# One substitution at a time: a nanobody against DNA N-6-adenine-methyltransferase

The target is DNA N-6-adenine-methyltransferase, possibly a single domain of it: MDKLTASRISGGNSATGRRKSDFYPTPPEATIALLKYLRLLRCTRIWEPAAGEGDMAAAMRECGYTVYESDITTGTDFLKSNLAETGVKYDWIITNPPFSEAEAFIRRAWRIGKPFAFLLKAQFWNAGKRRQLFEDCTPTLILPLTWRPDFFFKERSEGEKGSPLMDVQWCVWYPKNLHRAGTMYWPLARPNGGK

The starting binder is a nanobody: EVQLQESGGGLVQAGGSLRLSCAASGRTSSIKAMGWFRQAPGKEREFVAEIRLKRDTTYYADSVKGRFTISRDNAKNTVYLQMNSLKPEDTAVYYCAAFVKGSIGYNYWGQGTQVTVSS

Both chains are numbered sequentially from their first residue. Every structure and every binding effect described here is a computational prediction, not a measurement.

## Round 1: Ile104 to Arg

Will the target be bound less tightly after Ile104 to Arg?

Prediction: Yes, much less tightly. The starting design remains the best design so far.

Ile104 sits in CDR3 of the binder. Its side chain lies against the target's Tyr68, Leu83 and Val88, and its backbone hydrogen-bonds with the backbone of the target's Glu69. With Arg here, the model no longer settles on a trustworthy placement, so no new contacts can be read. A likely reason is that a long, charged side chain is a poor replacement for a greasy one among largely hydrophobic neighbors.

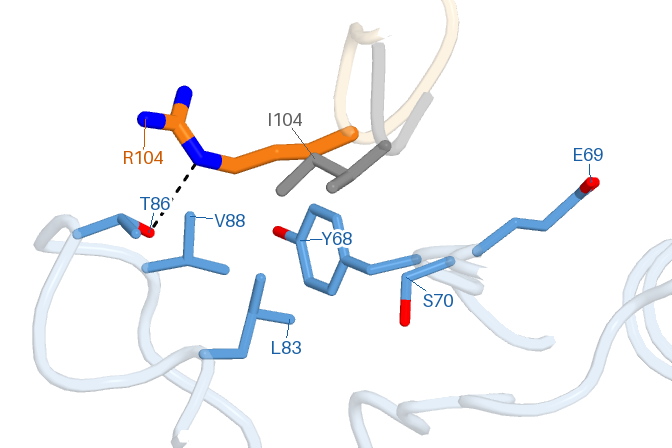
Ile104 to Arg in close-up, with the old side chain in gray, the new one in orange, and the target's Tyr68, Glu69, Ser70, Leu83, Thr86 and Val88 in blue. In every panel, a dashed line is a polar contact in that particular model; the text follows the consensus of the predictions, so the two can differ.

## Round 2: Tyr59 to Val

Does Tyr59 to Val render the binder less effective at binding the target?

Prediction: Yes, far less effective. The substitution is not carried forward.

Tyr59, in CDR2, hydrogen-bonds to the target's Asp55 and rests on Ala58 and Glu62. The Val variant has no reliably modelled position on the target. Val is much smaller and has no aromatic ring, so it probably cannot cover the same surface; it also cannot make the hydrogen bond. This round alone doesn't say which loss matters more.

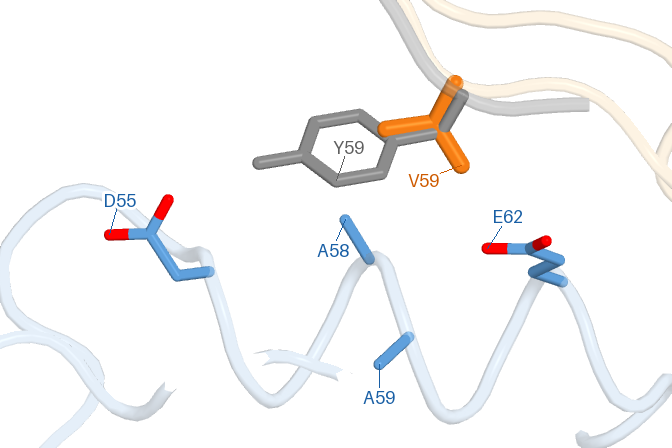
Tyr59 to Val, shown with the target's Asp55, Ala58, Ala59 and Glu62.

## Round 3: Phe99 to Lys

Is the Phe99 to Lys variant a weaker or stronger partner for the target?

Prediction: Weaker, it appears, and by a wide margin. The starting design still leads.

Phe99, in CDR3, packs against the target's Glu69. On charge alone, Lys might seem a good match for that acidic residue, yet the modelled complex loses its definition. One possible reason is that the target's Arg61 is also close by and would repel a second positive charge.

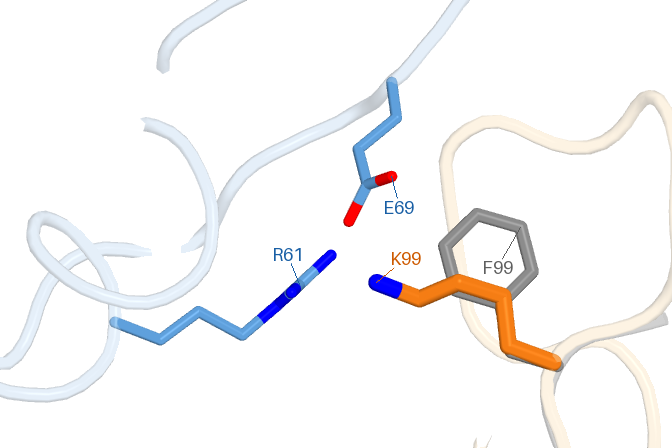
Phe99 to Lys, with the variant laid onto the earlier design's pose beside the target's Arg61 and Glu69.

## Round 4: Thr58 to Ile

Will the target be bound less tightly after Thr58 to Ile?

Prediction: Yes, much less tightly. Thr58 stays in the best design so far.

Thr58 is a CDR2 residue at the edge of the interface, with only a slight contact to the target's Glu62. Swapping it for Ile leaves the binder without a dependable predicted pose. So small a contact does not explain so large a drop, and the cause remains open.

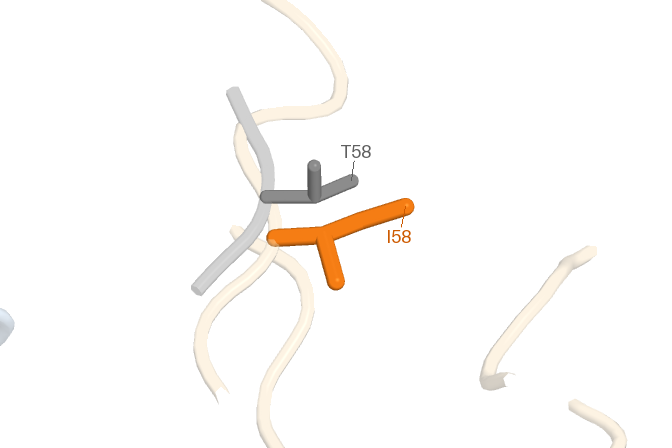
Thr58 to Ile, at a position where no target residue is close enough to be drawn.

## Round 5: Tyr59 to Arg with Gly102 to Pro

Do Tyr59 to Arg and Gly102 to Pro together render the binder less effective at binding the target?

Prediction: Yes, far less effective. Neither substitution is kept.

Tyr59 brings its hydrogen bond to the target's Asp55 and its packing on Ala58 and Glu62. Gly102, in CDR3, only grazes the target's Thr74. The double variant gives no pose worth trusting. Arg could in principle pair with the acidic residues near position 59, but it lacks the aromatic ring, while Pro is much more rigid than Gly and may disturb the loop. The two effects cannot be separated here.

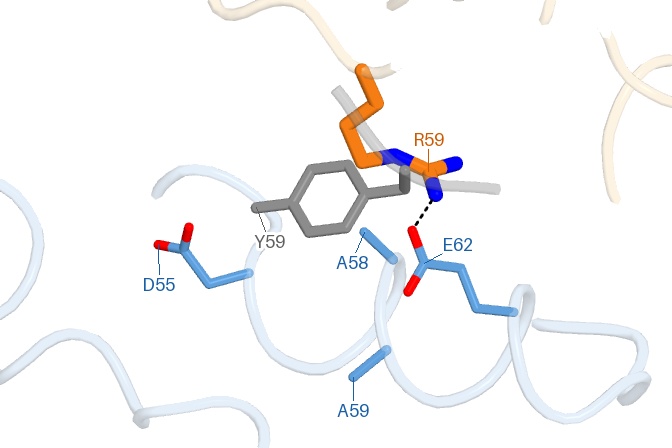
Tyr59 to Arg, shown with the target's Asp55, Ala58, Ala59 and Glu62.

## Round 6: Phe99 to Leu

Is the Phe99 to Leu variant a weaker or stronger partner for the target?

Prediction: Weaker, it appears, though the pose holds. The starting design remains the best design so far.

Leu99 still packs on the target's Glu69, as Phe99 does, and the binder's Tyr106 gains packing on the target's Arg61. On contacts alone this looks like an even trade or better, so they do not account for the decline.

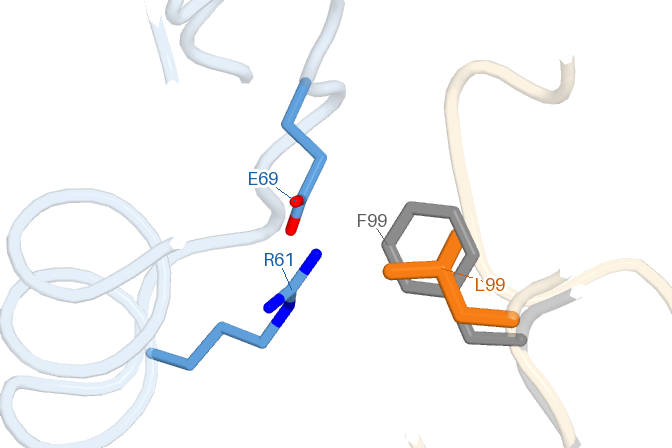
Phe99 to Leu, shown with the target's Arg61 and Glu69.

## Round 7: Glu50 to Trp

Will the target be bound less tightly after Glu50 to Trp?

Prediction: Yes, much less tightly. Glu50 is retained.

Glu50, in CDR2, forms a salt bridge with the target's Arg61. With Trp, the model finds no convincing arrangement of the two proteins. Trp is bulky and uncharged, so it cannot replace that salt bridge, which is a plausible reason for the loss.

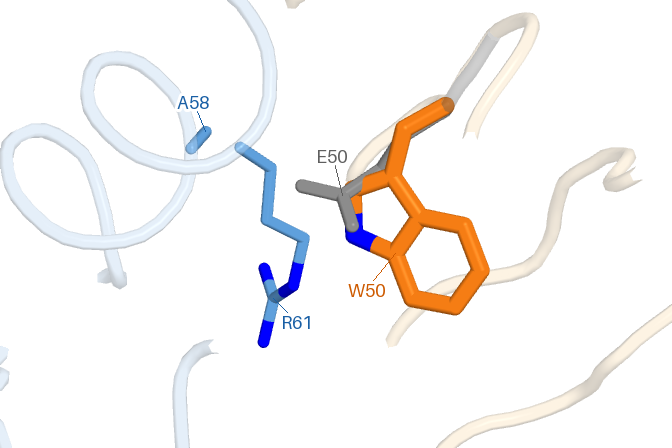
Glu50 to Trp, with the variant laid onto the earlier design's pose beside the target's Ala58 and Arg61.

## Round 8: Phe99 to Ile

Does Phe99 to Ile render the binder less effective at binding the target?

Prediction: No, more effective. This variant becomes the best design so far.

Ile99 makes only light contact with the target's Glu69 and Arg61, less than Phe99 made with Glu69. Elsewhere, the binder's Glu50 now packs on the target's Ala58, and Tyr106 packs on Arg61. The Tyr106 contact also appeared with Leu99, which fared worse, so it cannot be the whole explanation. The smaller side chain may let its neighbors settle closer, but why Ile should beat Leu is not clear from the contacts.

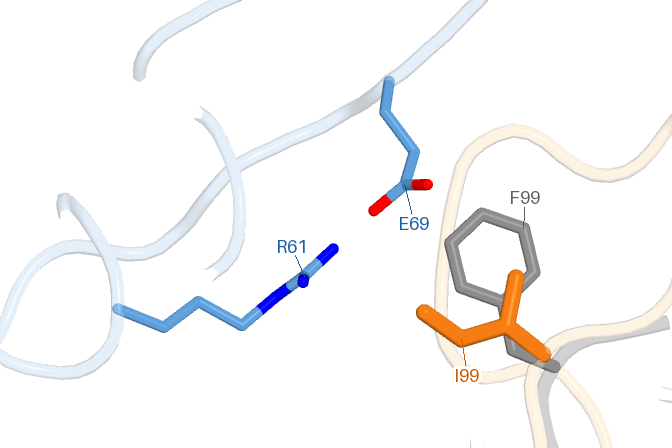
Phe99 to Ile, shown with the target's Arg61 and Glu69.

## Round 9: Lys32 to Arg with Arg55 to Gln

Is the variant with Lys32 to Arg and Arg55 to Gln a weaker or stronger partner for the target?

Prediction: Stronger, it appears. Both substitutions join Ile99 in the best design so far.

Lys32, in CDR1, had a salt bridge with the target's Glu69. Arg32 instead hydrogen-bonds to the backbone of Gly52 and packs on Thr74. In CDR2, Arg55 had a salt bridge with the target's Glu53 but sat close to Lys154, another positive charge. Gln55 gives up the salt bridge and keeps the packing on Lys154. Relief of that repulsion may help, though the gain belongs to the pair and cannot be divided.

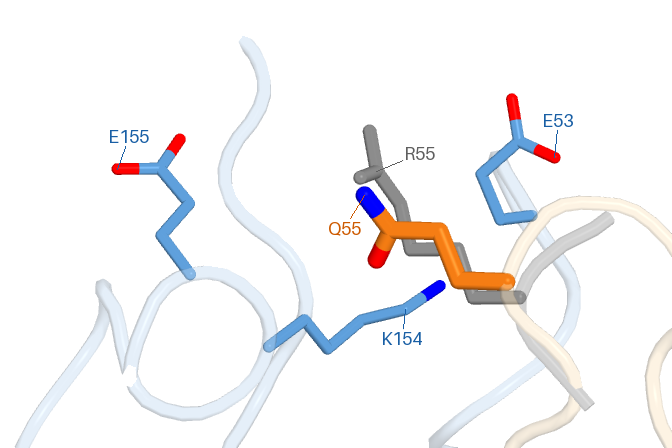
Arg55 to Gln, shown with the target's Glu53, Lys154 and Glu155.

## Round 10: Ser103 to Gln with Tyr106 to Leu

Will the target be bound less tightly after Ser103 to Gln and Tyr106 to Leu?

Prediction: Yes, much less tightly. The best design so far is unchanged.

Both residues are in CDR3. Ser103 has a marginal contact with the target's Glu69, while Tyr106 packs on Arg61. The double variant's binding position can't be modelled with confidence. Losing the aromatic ring beside Arg61 may contribute, but Gln103 changed at the same time, so the blame stays shared.

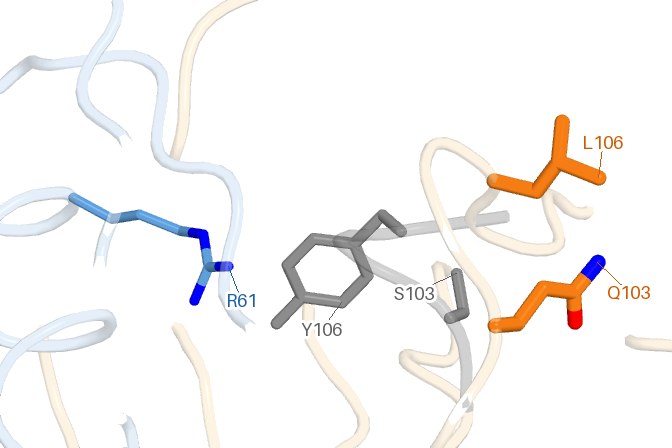
Tyr106 to Leu and Ser103 to Gln, with the variant laid onto the earlier design's pose beside the target's Arg61.

## Round 11: Arg32 to Ile with Arg52 to Leu

Do Arg32 to Ile and Arg52 to Leu together render the binder less effective at binding the target?

Prediction: Yes, far less effective. Both arginines stay.

Arg32 hydrogen-bonds to the backbone of the target's Gly52 and packs on Thr74. Arg52, in CDR2, does more: a salt bridge with Glu69, a hydrogen bond to the backbone of Glu53 and packing on Gly54, despite the nearby positive charge of Arg61. The variant yields no settled complex. Ile and Leu can make neither salt bridges nor side-chain hydrogen bonds, which probably matters, although this round cannot say which arginine matters more.

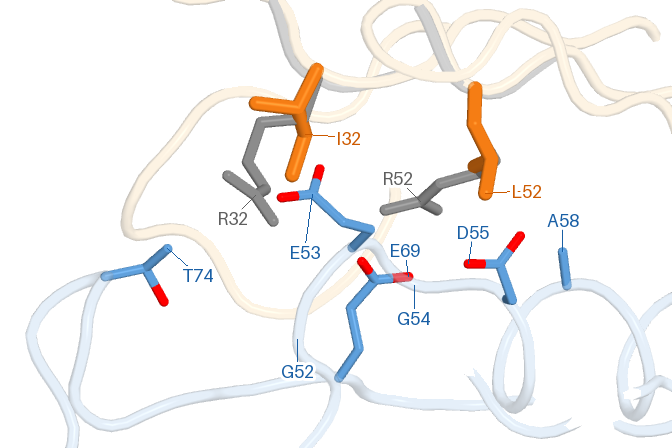
Arg52 to Leu and Arg32 to Ile, with the variant laid onto the earlier design's pose beside the target's Gly52, Glu53, Gly54, Asp55, Ala58, Glu69 and Thr74.

## Round 12: Gly102 to Asn

Is the Gly102 to Asn variant a weaker or stronger partner for the target?

Prediction: Weaker, it appears. Gly102 remains in place.

Asn102 gains little, with slight contacts to the target's Thr74 and Gly75 where Gly102 touched only Thr74. Meanwhile, Arg32 loses its hydrogen bond to the backbone of Gly52, and the framework residue Lys65 loses its packing on Glu62. The larger side chain may shift the binder slightly, at the cost of better contacts elsewhere.

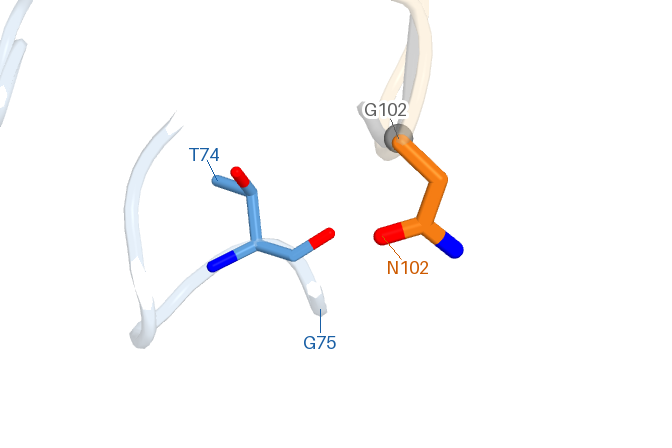
Gly102 to Asn, shown with the target's Thr74 and Gly75.

## Round 13: Arg52 to Tyr

Will the target be bound less tightly after Arg52 to Tyr?

Prediction: Yes, much less tightly. The best design so far keeps Arg52.

This round changes Arg52 alone. Its salt bridge with the target's Glu69, its hydrogen bond to the backbone of Glu53 and its packing on Gly54 are all at stake, and the Tyr variant has no pose to rely on. Tyr is large and can hydrogen-bond, but it carries no positive charge to offer Glu69, which is the likeliest shortfall.

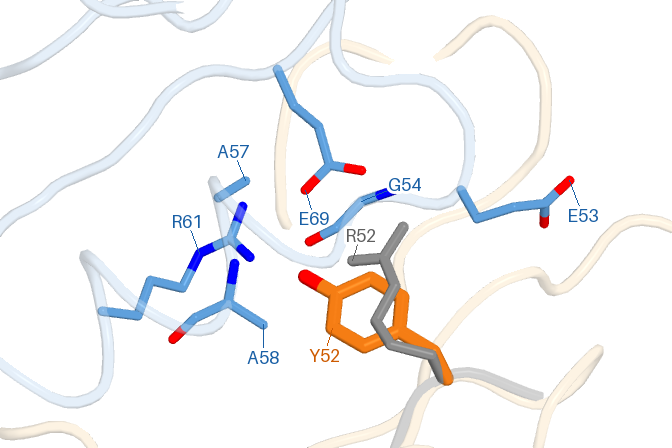
Arg52 to Tyr, with the variant laid onto the earlier design's pose beside the target's Glu53, Gly54, Ala57, Ala58, Arg61 and Glu69.

## Round 14: Tyr59 to Phe

Does Tyr59 to Phe render the binder less effective at binding the target?

Prediction: No; about equally effective. With no gain to show, the substitution is not adopted, and Tyr59 stays.

Phe59 keeps all the packing Tyr59 has in this design, on the target's Asp55, Ala58, Ala59 and Glu62. Only the hydrogen bond to Asp55 goes. The aromatic ring therefore seems to do most of the work here, which also fits the poor showing of Val.

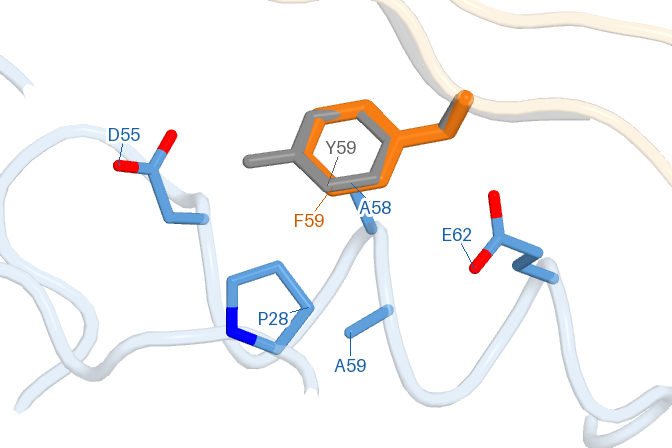
Tyr59 to Phe, shown with the target's Pro28, Asp55, Ala58, Ala59 and Glu62.

## Round 15: Glu50 to Lys with Gln55 to Glu

Is the variant with Glu50 to Lys and Gln55 to Glu a weaker or stronger partner for the target?

Prediction: Weaker, it appears, by a large margin. Neither substitution is carried forward.

Glu50 packs on the target's Ala58 and forms a salt bridge with Arg61; Gln55 packs on Lys154. The double variant has no well-defined predicted interface. Lys50 would place a positive charge facing Arg61, a likely source of repulsion. The part played by Glu55 can't be isolated.

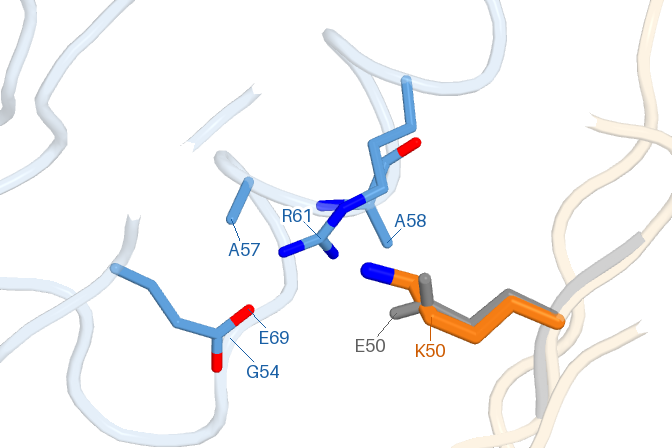
Glu50 to Lys, with the variant laid onto the earlier design's pose beside the target's Gly54, Ala57, Ala58, Arg61 and Glu69.

## Round 16: Thr57 to Ser

Will the target be bound less tightly after Thr57 to Ser?

Prediction: No, more tightly. Ser57 enters the best design so far.

Thr57, in CDR2, has only faint contacts with the target's Asp55 and Lys154. Ser57 hydrogen-bonds to Asp55. Both side chains carry a hydroxyl, but Ser is smaller, which may make it easier to fit the hydrogen bond in.

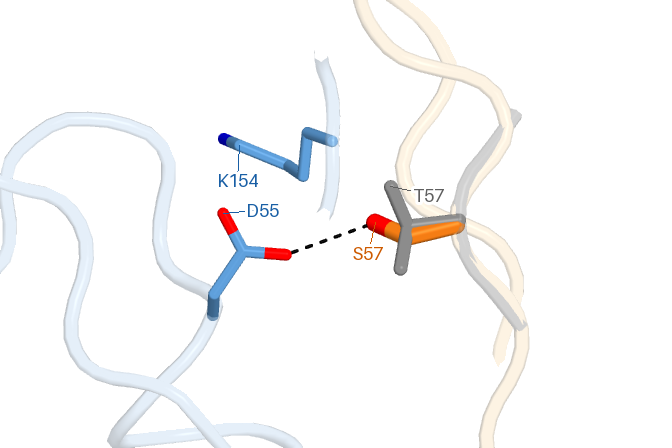
Thr57 to Ser, shown with the target's Asp55 and Lys154.

## Round 17: Ser103 to Phe

Does Ser103 to Phe render the binder less effective at binding the target?

Prediction: Yes, far less effective. Ser103 is kept.

Phe103 touches the target's Glu69 as lightly as Ser103 does, so the added bulk earns nothing there. The one listed loss is Gln55's packing on Lys154, which seems too little to explain such a large decline.

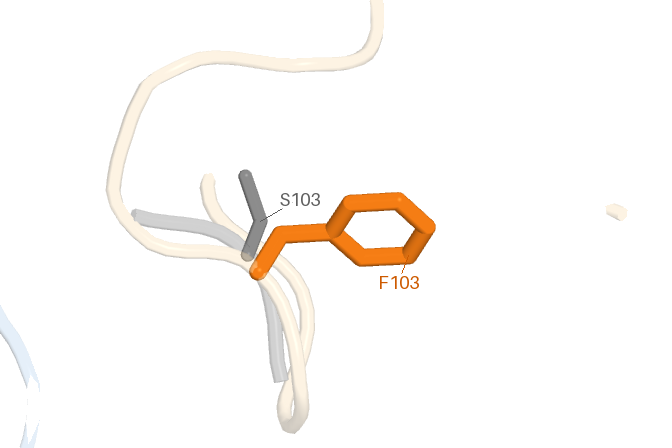
Ser103 to Phe, at a position where no target residue is close enough to be drawn.

## Round 18: Arg52 to Asn

Is the Arg52 to Asn variant a weaker or stronger partner for the target?

Prediction: Weaker, it appears, and by a wide margin. Arg52 stays.

Here the model places the binder differently on the target, with Asn52 only brushing Leu41. The contacts Arg52 made with Glu69, Glu53 and Gly54 are gone. Asn is polar but short and uncharged, so it probably cannot hold the original position.

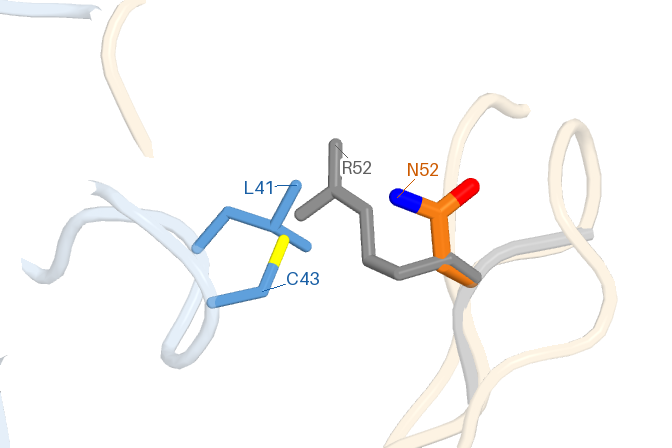
Arg52 to Asn, with the old binder laid onto the new pose near the target's Leu41 and Cys43.

## The design that comes out ahead

The best design overall is the one from round 16, with Arg32, Gln55, Ser57 and Ile99: EVQLQESGGGLVQAGGSLRLSCAASGRTSSIRAMGWFRQAPGKEREFVAEIRLKQDSTYYADSVKGRFTISRDNAKNTVYLQMNSLKPEDTAVYYCAAIVKGSIGYNYWGQGTQVTVSS

It is predicted to bind far better than the starting design, through a confidently modelled interface. Arg32 now also has a salt bridge with the target's Glu53, and Gln55 hydrogen-bonds to Asp55 and to the backbone of Glu53.

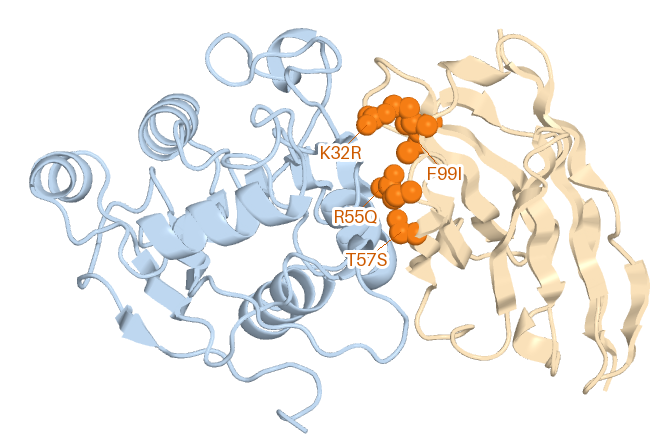
The whole final complex, with the target in pale blue, the binder in pale orange, and the side chains that differ from the start as orange spheres.

## What this target wants from a binder

The predictions favor a binder that matches a charged surface and fills one greasy patch. Position 52 wants Arg, facing the target's Glu69 and Glu53: Tyr and Asn each fail alone, and Leu fails alongside a second change. Position 50 wants an acidic side chain for Arg61; Trp fails there, as does Lys in a pair.

Position 59 wants an aromatic ring over Ala58 and Glu62. Tyr and Phe are predicted to serve equally well, while Val does not. Position 104 wants a hydrophobic side chain against Tyr68, Leu83 and Val88, and a charge there is best avoided.

At position 99, Ile is favored over Phe, Phe over Leu, and Lys does badly, an order the contacts don't fully explain. A small hydroxyl side chain suits position 57, near Asp55. Arg32 and Gln55 look favorable together, but their shares are unknown.

Finally, quiet positions still deserve care. Gly102 is better left small, and bulk at Ser103 or Ile at Thr58 is predicted to cost a great deal, even though these residues hardly meet the target.